A binder for this Enterobacterales lipoprotein faces a site made largely of loops, where glycines and serines lie among larger hydrophobic and charged residues. The chemical problem is to cover the greasy side chains without stranding the polar groups between them. All structures and binding outcomes here come from computation rather than experiment.

The target sequence is: MFFVLSLFLLSACSLQAEFTPEGENLNDATVGVPYYNQINIFGGIVLSYDIYGKQVIAGDIHPDNLGLHLQYCGDDEFNNCIQIRGIPTKAGIAKVRIHGGLGGGMLSKSGEFDKTYTVTIKDSEGSS

The starting design, a three-helix minibinder of 90 residues, is: LFIIIIILFAAFYYNFYNYEVYYEIKKFQFKIVKNVLNGDDDDEDVDKKIKKFLQYLHKKYPGLNPYQLQNFGLFLRRFYRFVRRLLRAA

Backbone model:
Amino acid sequence: MFFVLSLFLLSACSLQAEFTPEGENLNDATVGVPYYNQINIFGGIVLSYDIYGKQVIAGDIHPDNLGLHLQYCGDDEFNNCIQIRGIPTKAGIAKVRIHGGLGGGMLSKSGEFDKTYTVTIKDSEGSS
Amino acid sequence: LFIIIIILFAAFYYNFYNYEVYYEIKKFQFKIVKNVLNGDDDDEDVDKKIKKFLQYLHKKYPGLNPYQLQNFGLFLRRFYRFVRRLLRAA
């Protein structure tokens, strides 16, 4: 009995991120076609402000010259929703890295997350 | 049984290691409550105090995880808003 309760308490002390979409491959993009995708982060509150009060996006896209960018969704109290937006200018492979910290309580150790998605940008003339 | 003891010891050790920081935060929380009770609760002034407090912690405890500092900032700002609303309703 108490062993099961202790296991439950242990789970409550851990912050681990979960993501949607699952997997590593996002929907394909096409050069010249507006692209949108949404990444949601669960398991805690995304730490989106530094100690100086500046907002920091919890991710990046490499290469950053393909026409895609990240921004927070901006529609809730917490920045646990990140949008991938833009009109791709070149065919290629974009690596969307979502990384940062999770918070939620003073007694909880902050969590960390680091997940990379792939967006394949296809040429409008055809696939290579 | 001993697996539970090991888990509890690890959790306690980790929390105990941060005890000094926890105490600093509790002292700062009391300052926030006193400021609200005394009517010294300009939102901008409290935000500046929180930023300075986090930078103080960063200097005093350089081993603190930067994400943990950001988490404290999130918590303290939400705590201030909660206390302000609570005392305003009373």
């Amino acid at each position: 009995m108490f062993f099961v309760l202790s296991l439950f308490l242990l789970s409550a002390c851990s912050l681990q991120a979960e993501f949607t979409p699952e997997g590593e491959n996002l929907n394909d993009a096409t050069v010249g076609v507006p692209y949108y995708n949404q990444i949601n982060i669960f398991g805690g509150i995304v730490l989106s402000y530094d100690i100086y009060g500046k907002q920091v996006i919890a991710g990046d896209i490499h290469p950053d010259n393909l026409g895609l960018h990240l921004q927070y969704c901006g529609d809730d109290e917490f920045n646990n929703c990140i949008q991938i937006r833009g009109i791709p200018t070149k065919a290629g492979i974009a690596k969307v890295r979502i990384h940062g910290g999770l918070g939620g309580g003073m007694l909880s150790k902050s969590g960390e997350f680091d997940k990379t998605y792939t967006v394949t940008i296809k040429d409008s003339e055809g696939s290579s | 049984l001993f697996i539970i003891i090991i888990i509890l010891f690890a959790a306690f050790y980790y929390n105990f290691y941060n005890y000094e920081v926890y105490y600093e935060i509790k002292k700062f929380q009391f300052k926030i409550v006193k400021n609200v009770l005394n009517g010294d609760d300009d939102d901008e002034d409290v935000d500046k105090k929180i930023k300075k407090f986090l930078q103080y912690l960063h200097k005093k405890y350089p081993g603190l995880n930067p994400y943990q500092l950001q988490n404290f900032g999130l918590f303290l700002r939400r705590f201030y808003r909660f206390v302000r609303r609570l005392l305003r309703a009373a």

This design is the first baseline. Each candidate edits the current baseline and replaces it only if predicted to be better.

The first candidate combines Ile4Phe and Tyr67Lys, and is predicted to bind far worse. In the baseline, Ile4 in helix 1 touches target Phe3, while Tyr67 in helix 3 lies against target Gly100, Gly101 and Glu112. The candidate has no reliable bound arrangement, and either edit could be responsible.

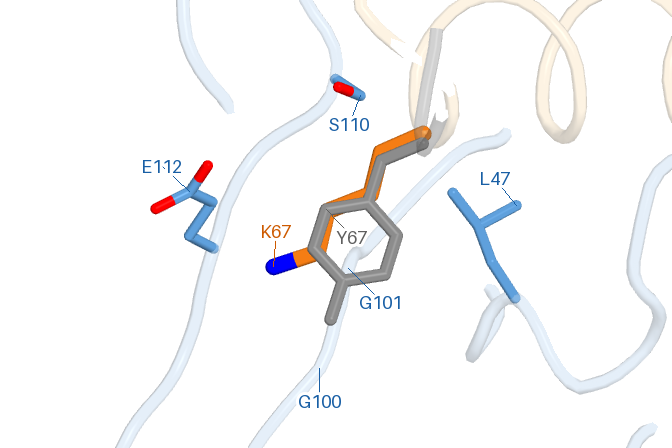
Tyr67Lys beside target Gly100, Gly101 and Glu112, with the old side chain gray, the new one orange and target residues blue. Here and below, any dashes link polar atoms that lie close in one sampled model; the text follows the consensus of the predictions, so the two can differ.

The Tyr14Arg and Gln68Phe edits compromise predicted affinity. Tyr14 in helix 1 has no lasting target contact, but Gln68 in helix 3 makes several hydrogen bonds with target Ser110. A phenyl ring cannot replace a glutamine side chain's hydrogen bonds, which may be why no dependable complex emerges, although Arg14 could contribute.

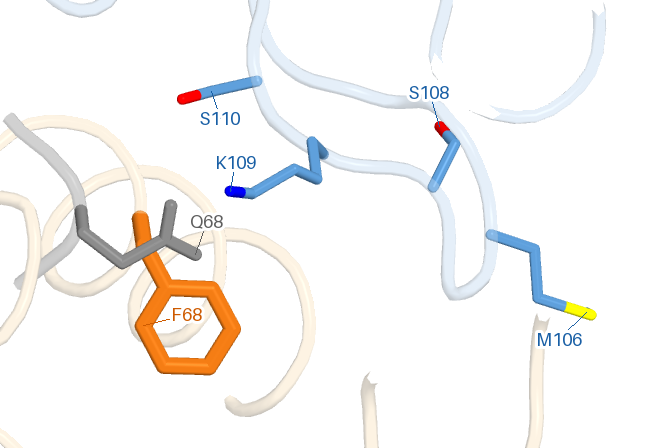
Gln68Phe beside target Ser108, Lys109 and Ser110.

For Tyr67Gln, the computed outlook is strongly negative. The docking becomes uncertain, and this time a single edit accounts for it. Glycines leave a strand's backbone exposed, so the tyrosine ring probably lies flat over target Gly100 and Gly101 in a way that a flexible amide cannot.

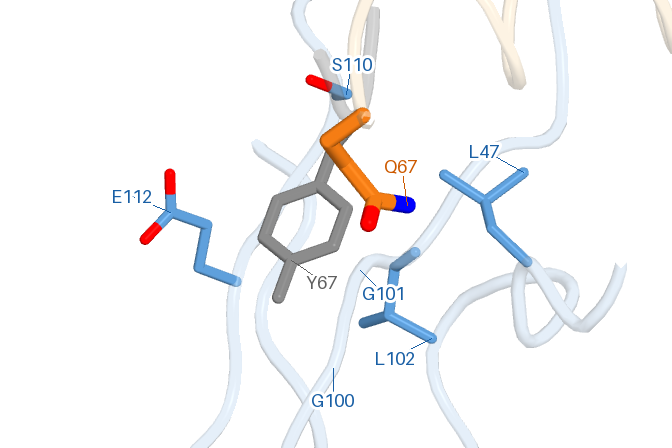
Tyr67Gln laid onto the baseline pose, near target Gly100, Gly101 and Glu112.

With Asn35Leu and Tyr67Pro, modelled binding is much weaker than the baseline's. Asn35 in helix 1 has no regular partner on the target. Proline removes the ring that covers the glycines and can distort a helix, making it the likelier, though unproven, reason that the complex cannot be placed reliably.

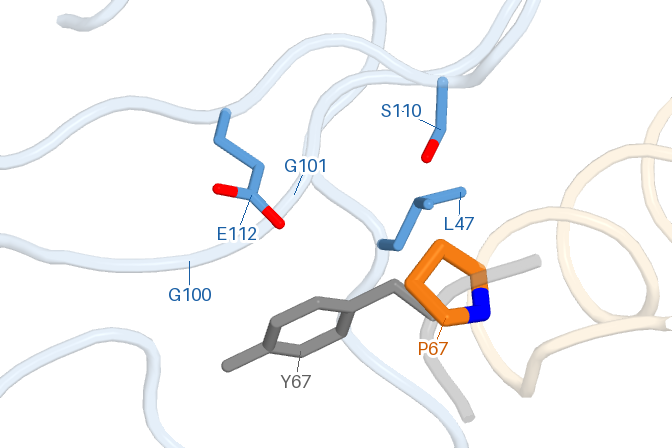
Tyr67Pro near target Gly100, Gly101 and Glu112.

The candidate carrying Ile4Met and Lys26Met is expected to bind worse. Both sites are in helix 1, where Ile4 meets target Phe3 and Lys26 makes no consistent contact. Methionine keeps position 4 hydrophobic, yet no trustworthy pose results, and the contacts do not say why.

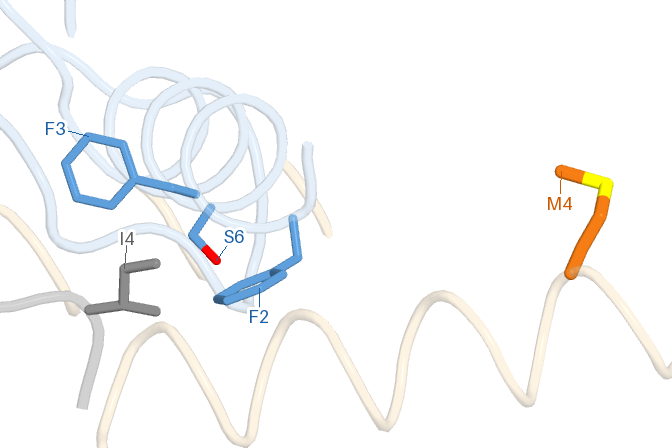
Ile4Met laid onto the baseline pose, near target Phe2, Phe3 and Ser6.

Leu1Val with Gln55Leu lowers predicted affinity. Leu1, at the binder's tip, has no steady contact, whereas Gln55 in helix 2 rests against target Ile51 and Tyr52. Leucine might seem to suit those neighbors, but the docking is unresolved. Position 55 may need a polar end, though the paired edit leaves this open.

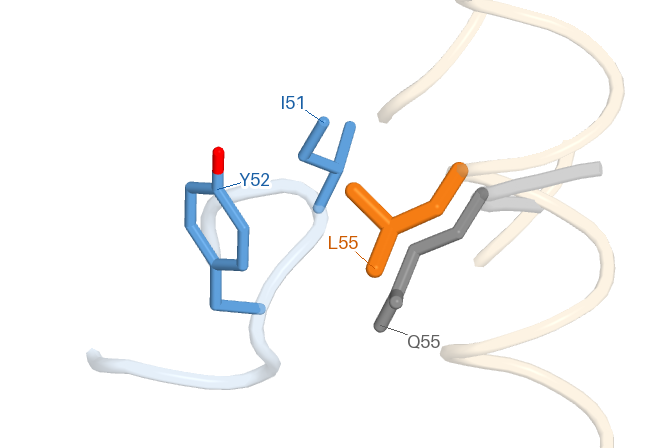
Gln55Leu beside target Ile51 and Tyr52.

The computed outlook for Ile25Lys is neutral. Neither side chain at this helix 1 position holds a contact with the target. Elsewhere, binder Gln55 gains a hydrogen bond to the backbone of target Ile51 and binder Gln68 loses one to that of target Ser110, among changes that appear to cancel. The baseline stays.

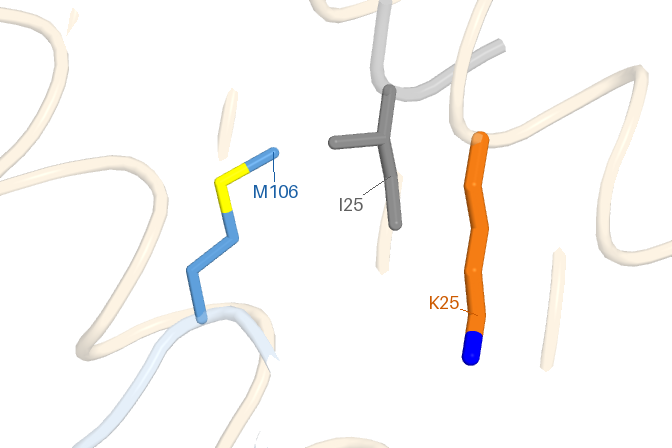
Ile25Lys near target Met106.

With Tyr14Leu and Phe72Leu, predicted binding is on par with the baseline. These positions, in helices 1 and 3, lack stable target contacts before and after. The pose shifts, and binder Leu74 gains a contact with target Leu47 as binder Asn71 loses one. Both rings seem dispensable, but the edits are not kept.

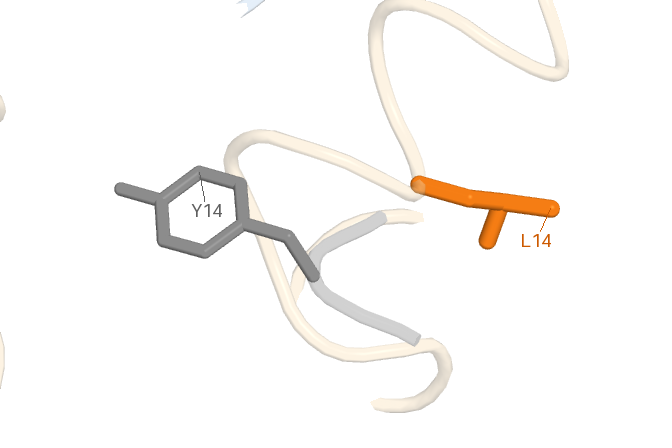
Tyr14Leu with the old binder laid onto the new pose, and no target residue close enough to draw.

The Phe75Asn candidate is predicted to bind better. Phe75 in helix 3 makes no steady contact, whereas Asn75 hydrogen-bonds to the backbone of target Gly104, Gly105 and Met106 and nestles against the last two. A glycine-rich loop exposes peptide groups, which a short amide is well suited to meet. Binder Gln68 also gains a bond to the backbone of target Ser108, and binder Leu76 reaches target Met106, although the bond from binder Asn65 to target Glu112 is lost. This becomes the baseline.

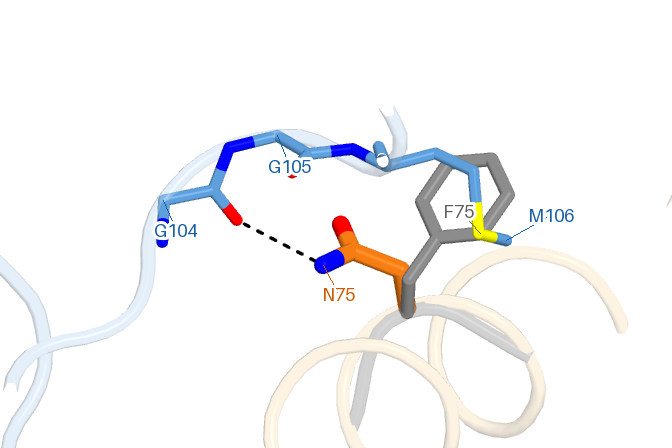
Phe75Asn beside target Gly104, Gly105 and Met106.

Phe2His and Asp47Glu together raise predicted affinity. Position 2 in helix 1 has no persistent contact with either side chain, and the longer Glu47 in helix 2 only grazes target Gly53, where aspartate had no steady contact. So little change does not explain the gain, but both edits are carried forward.

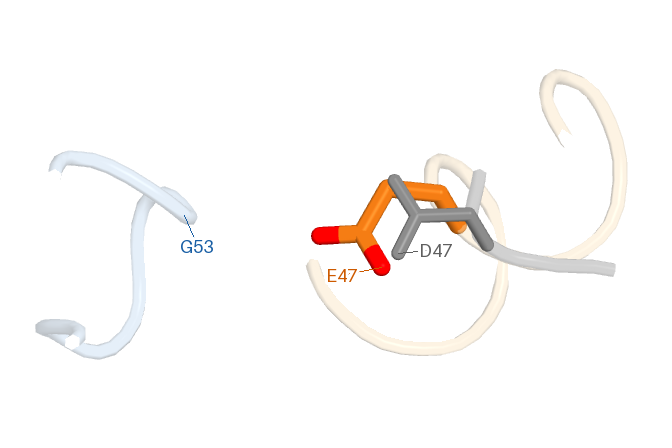
Asp47Glu near target Gly53.

For Tyr67Ser, the modelled outlook is sharply negative. No reliable complex remains. Serine keeps a hydroxyl but is presumably too small to cover target Gly100, Gly101 and Glu112 as the ring does.

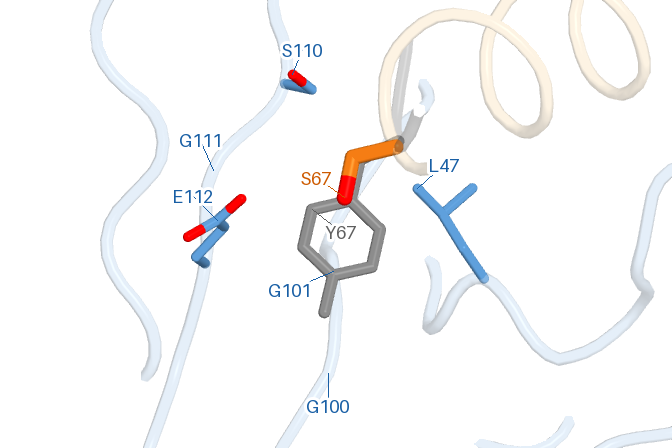
Tyr67Ser near target Gly100, Gly101 and Glu112.

With Gln68Gly and Gln70Leu, predicted binding is far weaker. Gly68 keeps its main-chain hydrogen bond to target Ser110 but loses the other bonds to Ser108 and Ser110. Leu70, also in helix 3, still touches target Leu47 and Asp50 and trades Tyr49 for Ile51. Binder Tyr22 and Ile25 lose their contacts with target Leu107 and Met106. The missing hydrogen bonds are a plausible cause, though neither edit is isolated.

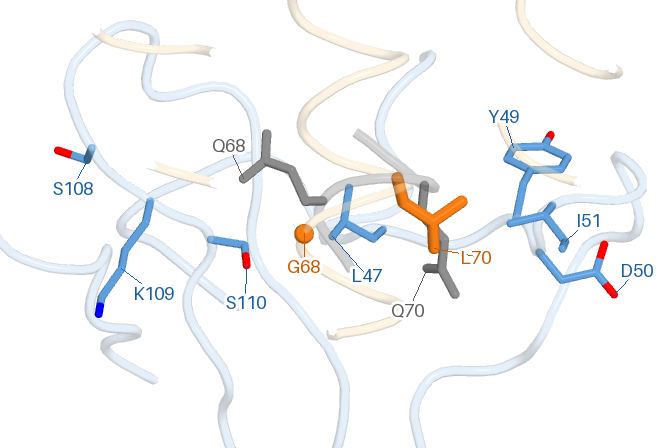
Gln68Gly and Gln70Leu near target Leu47, Asp50, Ile51, Ser108 and Ser110.

The Phe12Glu candidate is expected to bind worse. Neither residue at this helix 1 position engages the target steadily, yet binder Asn75 loses its hydrogen bond to the backbone of target Met106. The effect seems indirect, perhaps because a charge disturbs the binder's own packing.

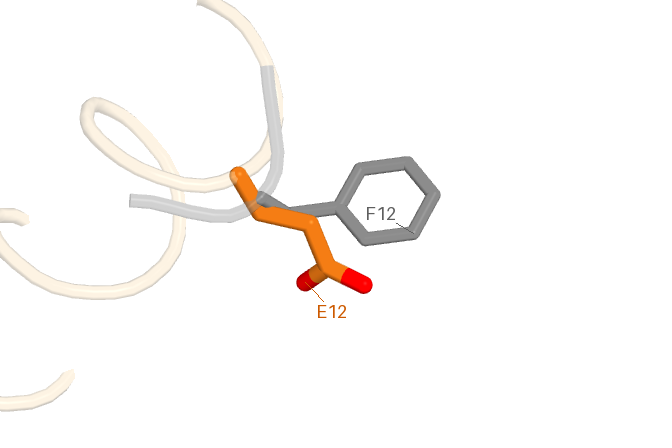
Phe12Glu, with no target residue close enough to draw.

Tyr67Ile with Asn75Gln reduces predicted affinity. Ile67 still touches target Gly101 and Glu112 but leaves Gly100. Gln75 stays against target Gly105 and Met106 while losing all of asparagine's backbone hydrogen bonds, suggesting that one extra methylene misplaces the amide. Binder Gln68 also loses most of its hydrogen bonds. Both edits may share the cost.

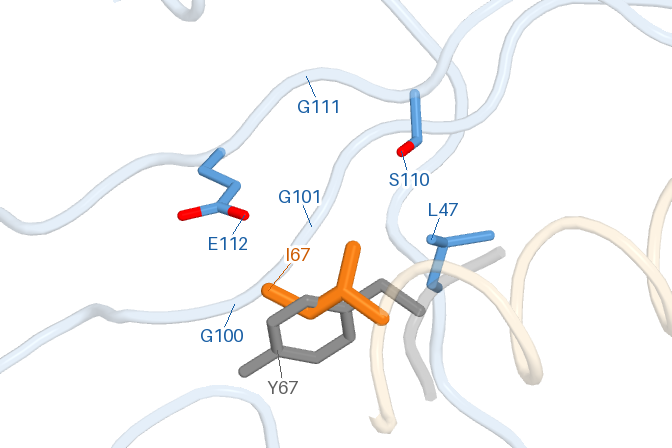
Tyr67Ile near target Gly100, Gly101 and Glu112.

The computed outlook for Tyr67Lys, now tested alone, is strongly negative. Lysine could in principle pair with target Glu112, but no credible pose forms. A complementary charge apparently cannot replace the ring's broad contact.

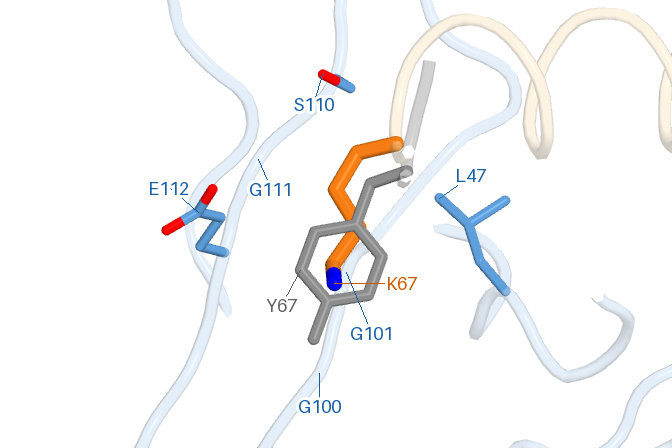
Tyr67Lys near target Gly100, Gly101 and Glu112.

With Lys51Ile and Gln55Glu, modelled binding is stronger than the baseline's. In helix 2, the binder's new Ile51 keeps lysine's contact with target Tyr52 but drops that with Gly53. Glu55 replaces glutamine's packing with a hydrogen bond to the same tyrosine, whose hydroxyl is a natural donor for a carboxylate. Binder Gln70 and Arg77 gain bonds to the backbone of target Tyr49 and Ile51 respectively, and binder Arg81 forms a salt bridge with target Glu77. These gains seem to outweigh the lost packing of binder His58 and Leu69 on target Ile51. Both edits are kept, with the credit undivided.

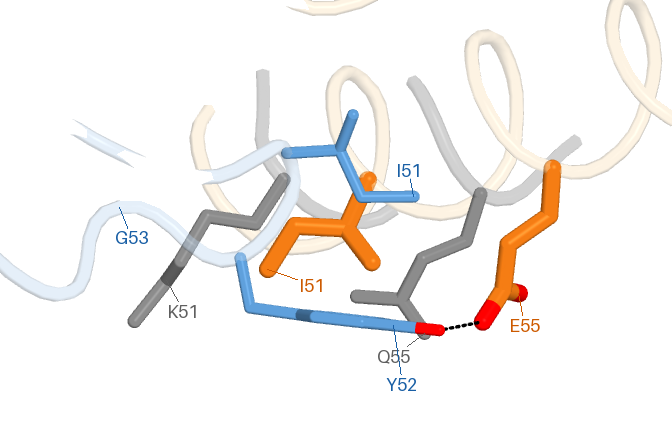
Lys51Ile and Gln55Glu beside target Ile51, Tyr52 and Gly53.

On this baseline, Tyr67Ser is predicted to bind worse. The complex holds together, and binder Gln70 and Asn71 gain bonds to the target backbone. Ser67, however, only brushes the area around target Gly101 and Glu112. The revised interface may cushion the loss of the ring without making up for it.

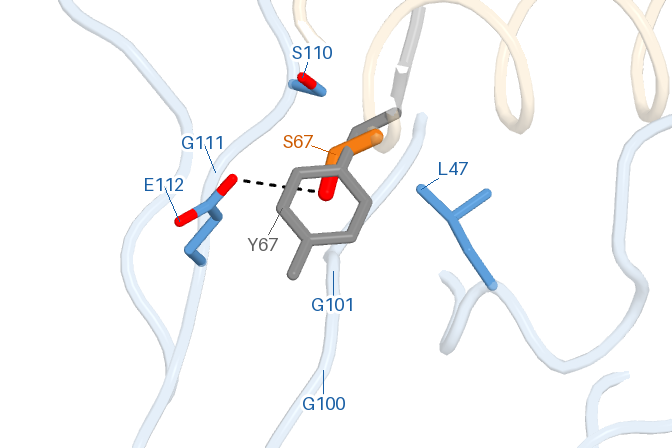
Tyr67Ser near target Leu47, Gly101, Ser110, Gly111 and Glu112.

The best design overall therefore carries Phe2His, Asp47Glu, Lys51Ile, Gln55Glu and Phe75Asn. It is predicted to bind far better than the starting design, with a confidently modelled interface.

Its sequence is: LHIIIIILFAAFYYNFYNYEVYYEIKKFQFKIVKNVLNGDDDDEDVEKKIIKFLEYLHKKYPGLNPYQLQNFGLNLRRFYRFVRRLLRAA

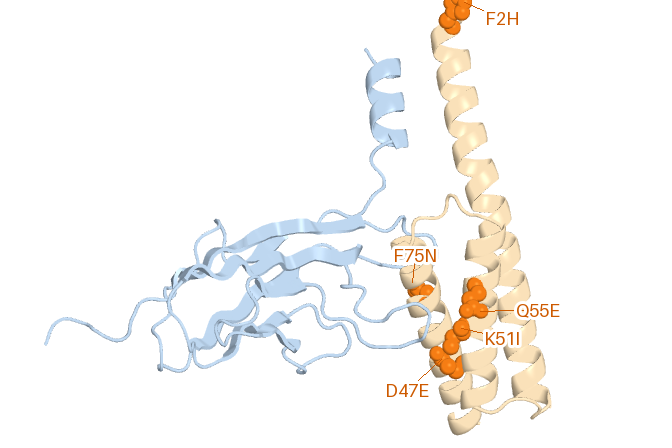
The final complex, with the target pale blue, the binder pale orange and the side chains that differ from the start as orange spheres.

The predictions favor a binder whose third helix reads the target's exposed backbone. Position 67 calls for a broad side chain over target Gly100 and Gly101, and tyrosine outperforms every candidate that replaces it, though no other aromatic is tested. Amides at binder positions 68, 71 and 75 hydrogen-bond along the target loop from Gly104 to Ser110, with short asparagine preferred at 75, while binder Gln70 bonds to the backbone of target Tyr49.

Around this center, binder Tyr22, Ile25 and Leu76 cover target Met106 and Leu107, and binder Leu74 covers target Ile45. The models also favor hydrophobic binder Ile51 together with acidic Glu55 against target Tyr52, supported by binder Arg77 and Arg81. They argue against small, flexible or proline replacements for binder Tyr67, against stripping the amide from Gln68 or lengthening Asn75, and against an acid in place of Phe12, even though that residue makes no steady contact with the target.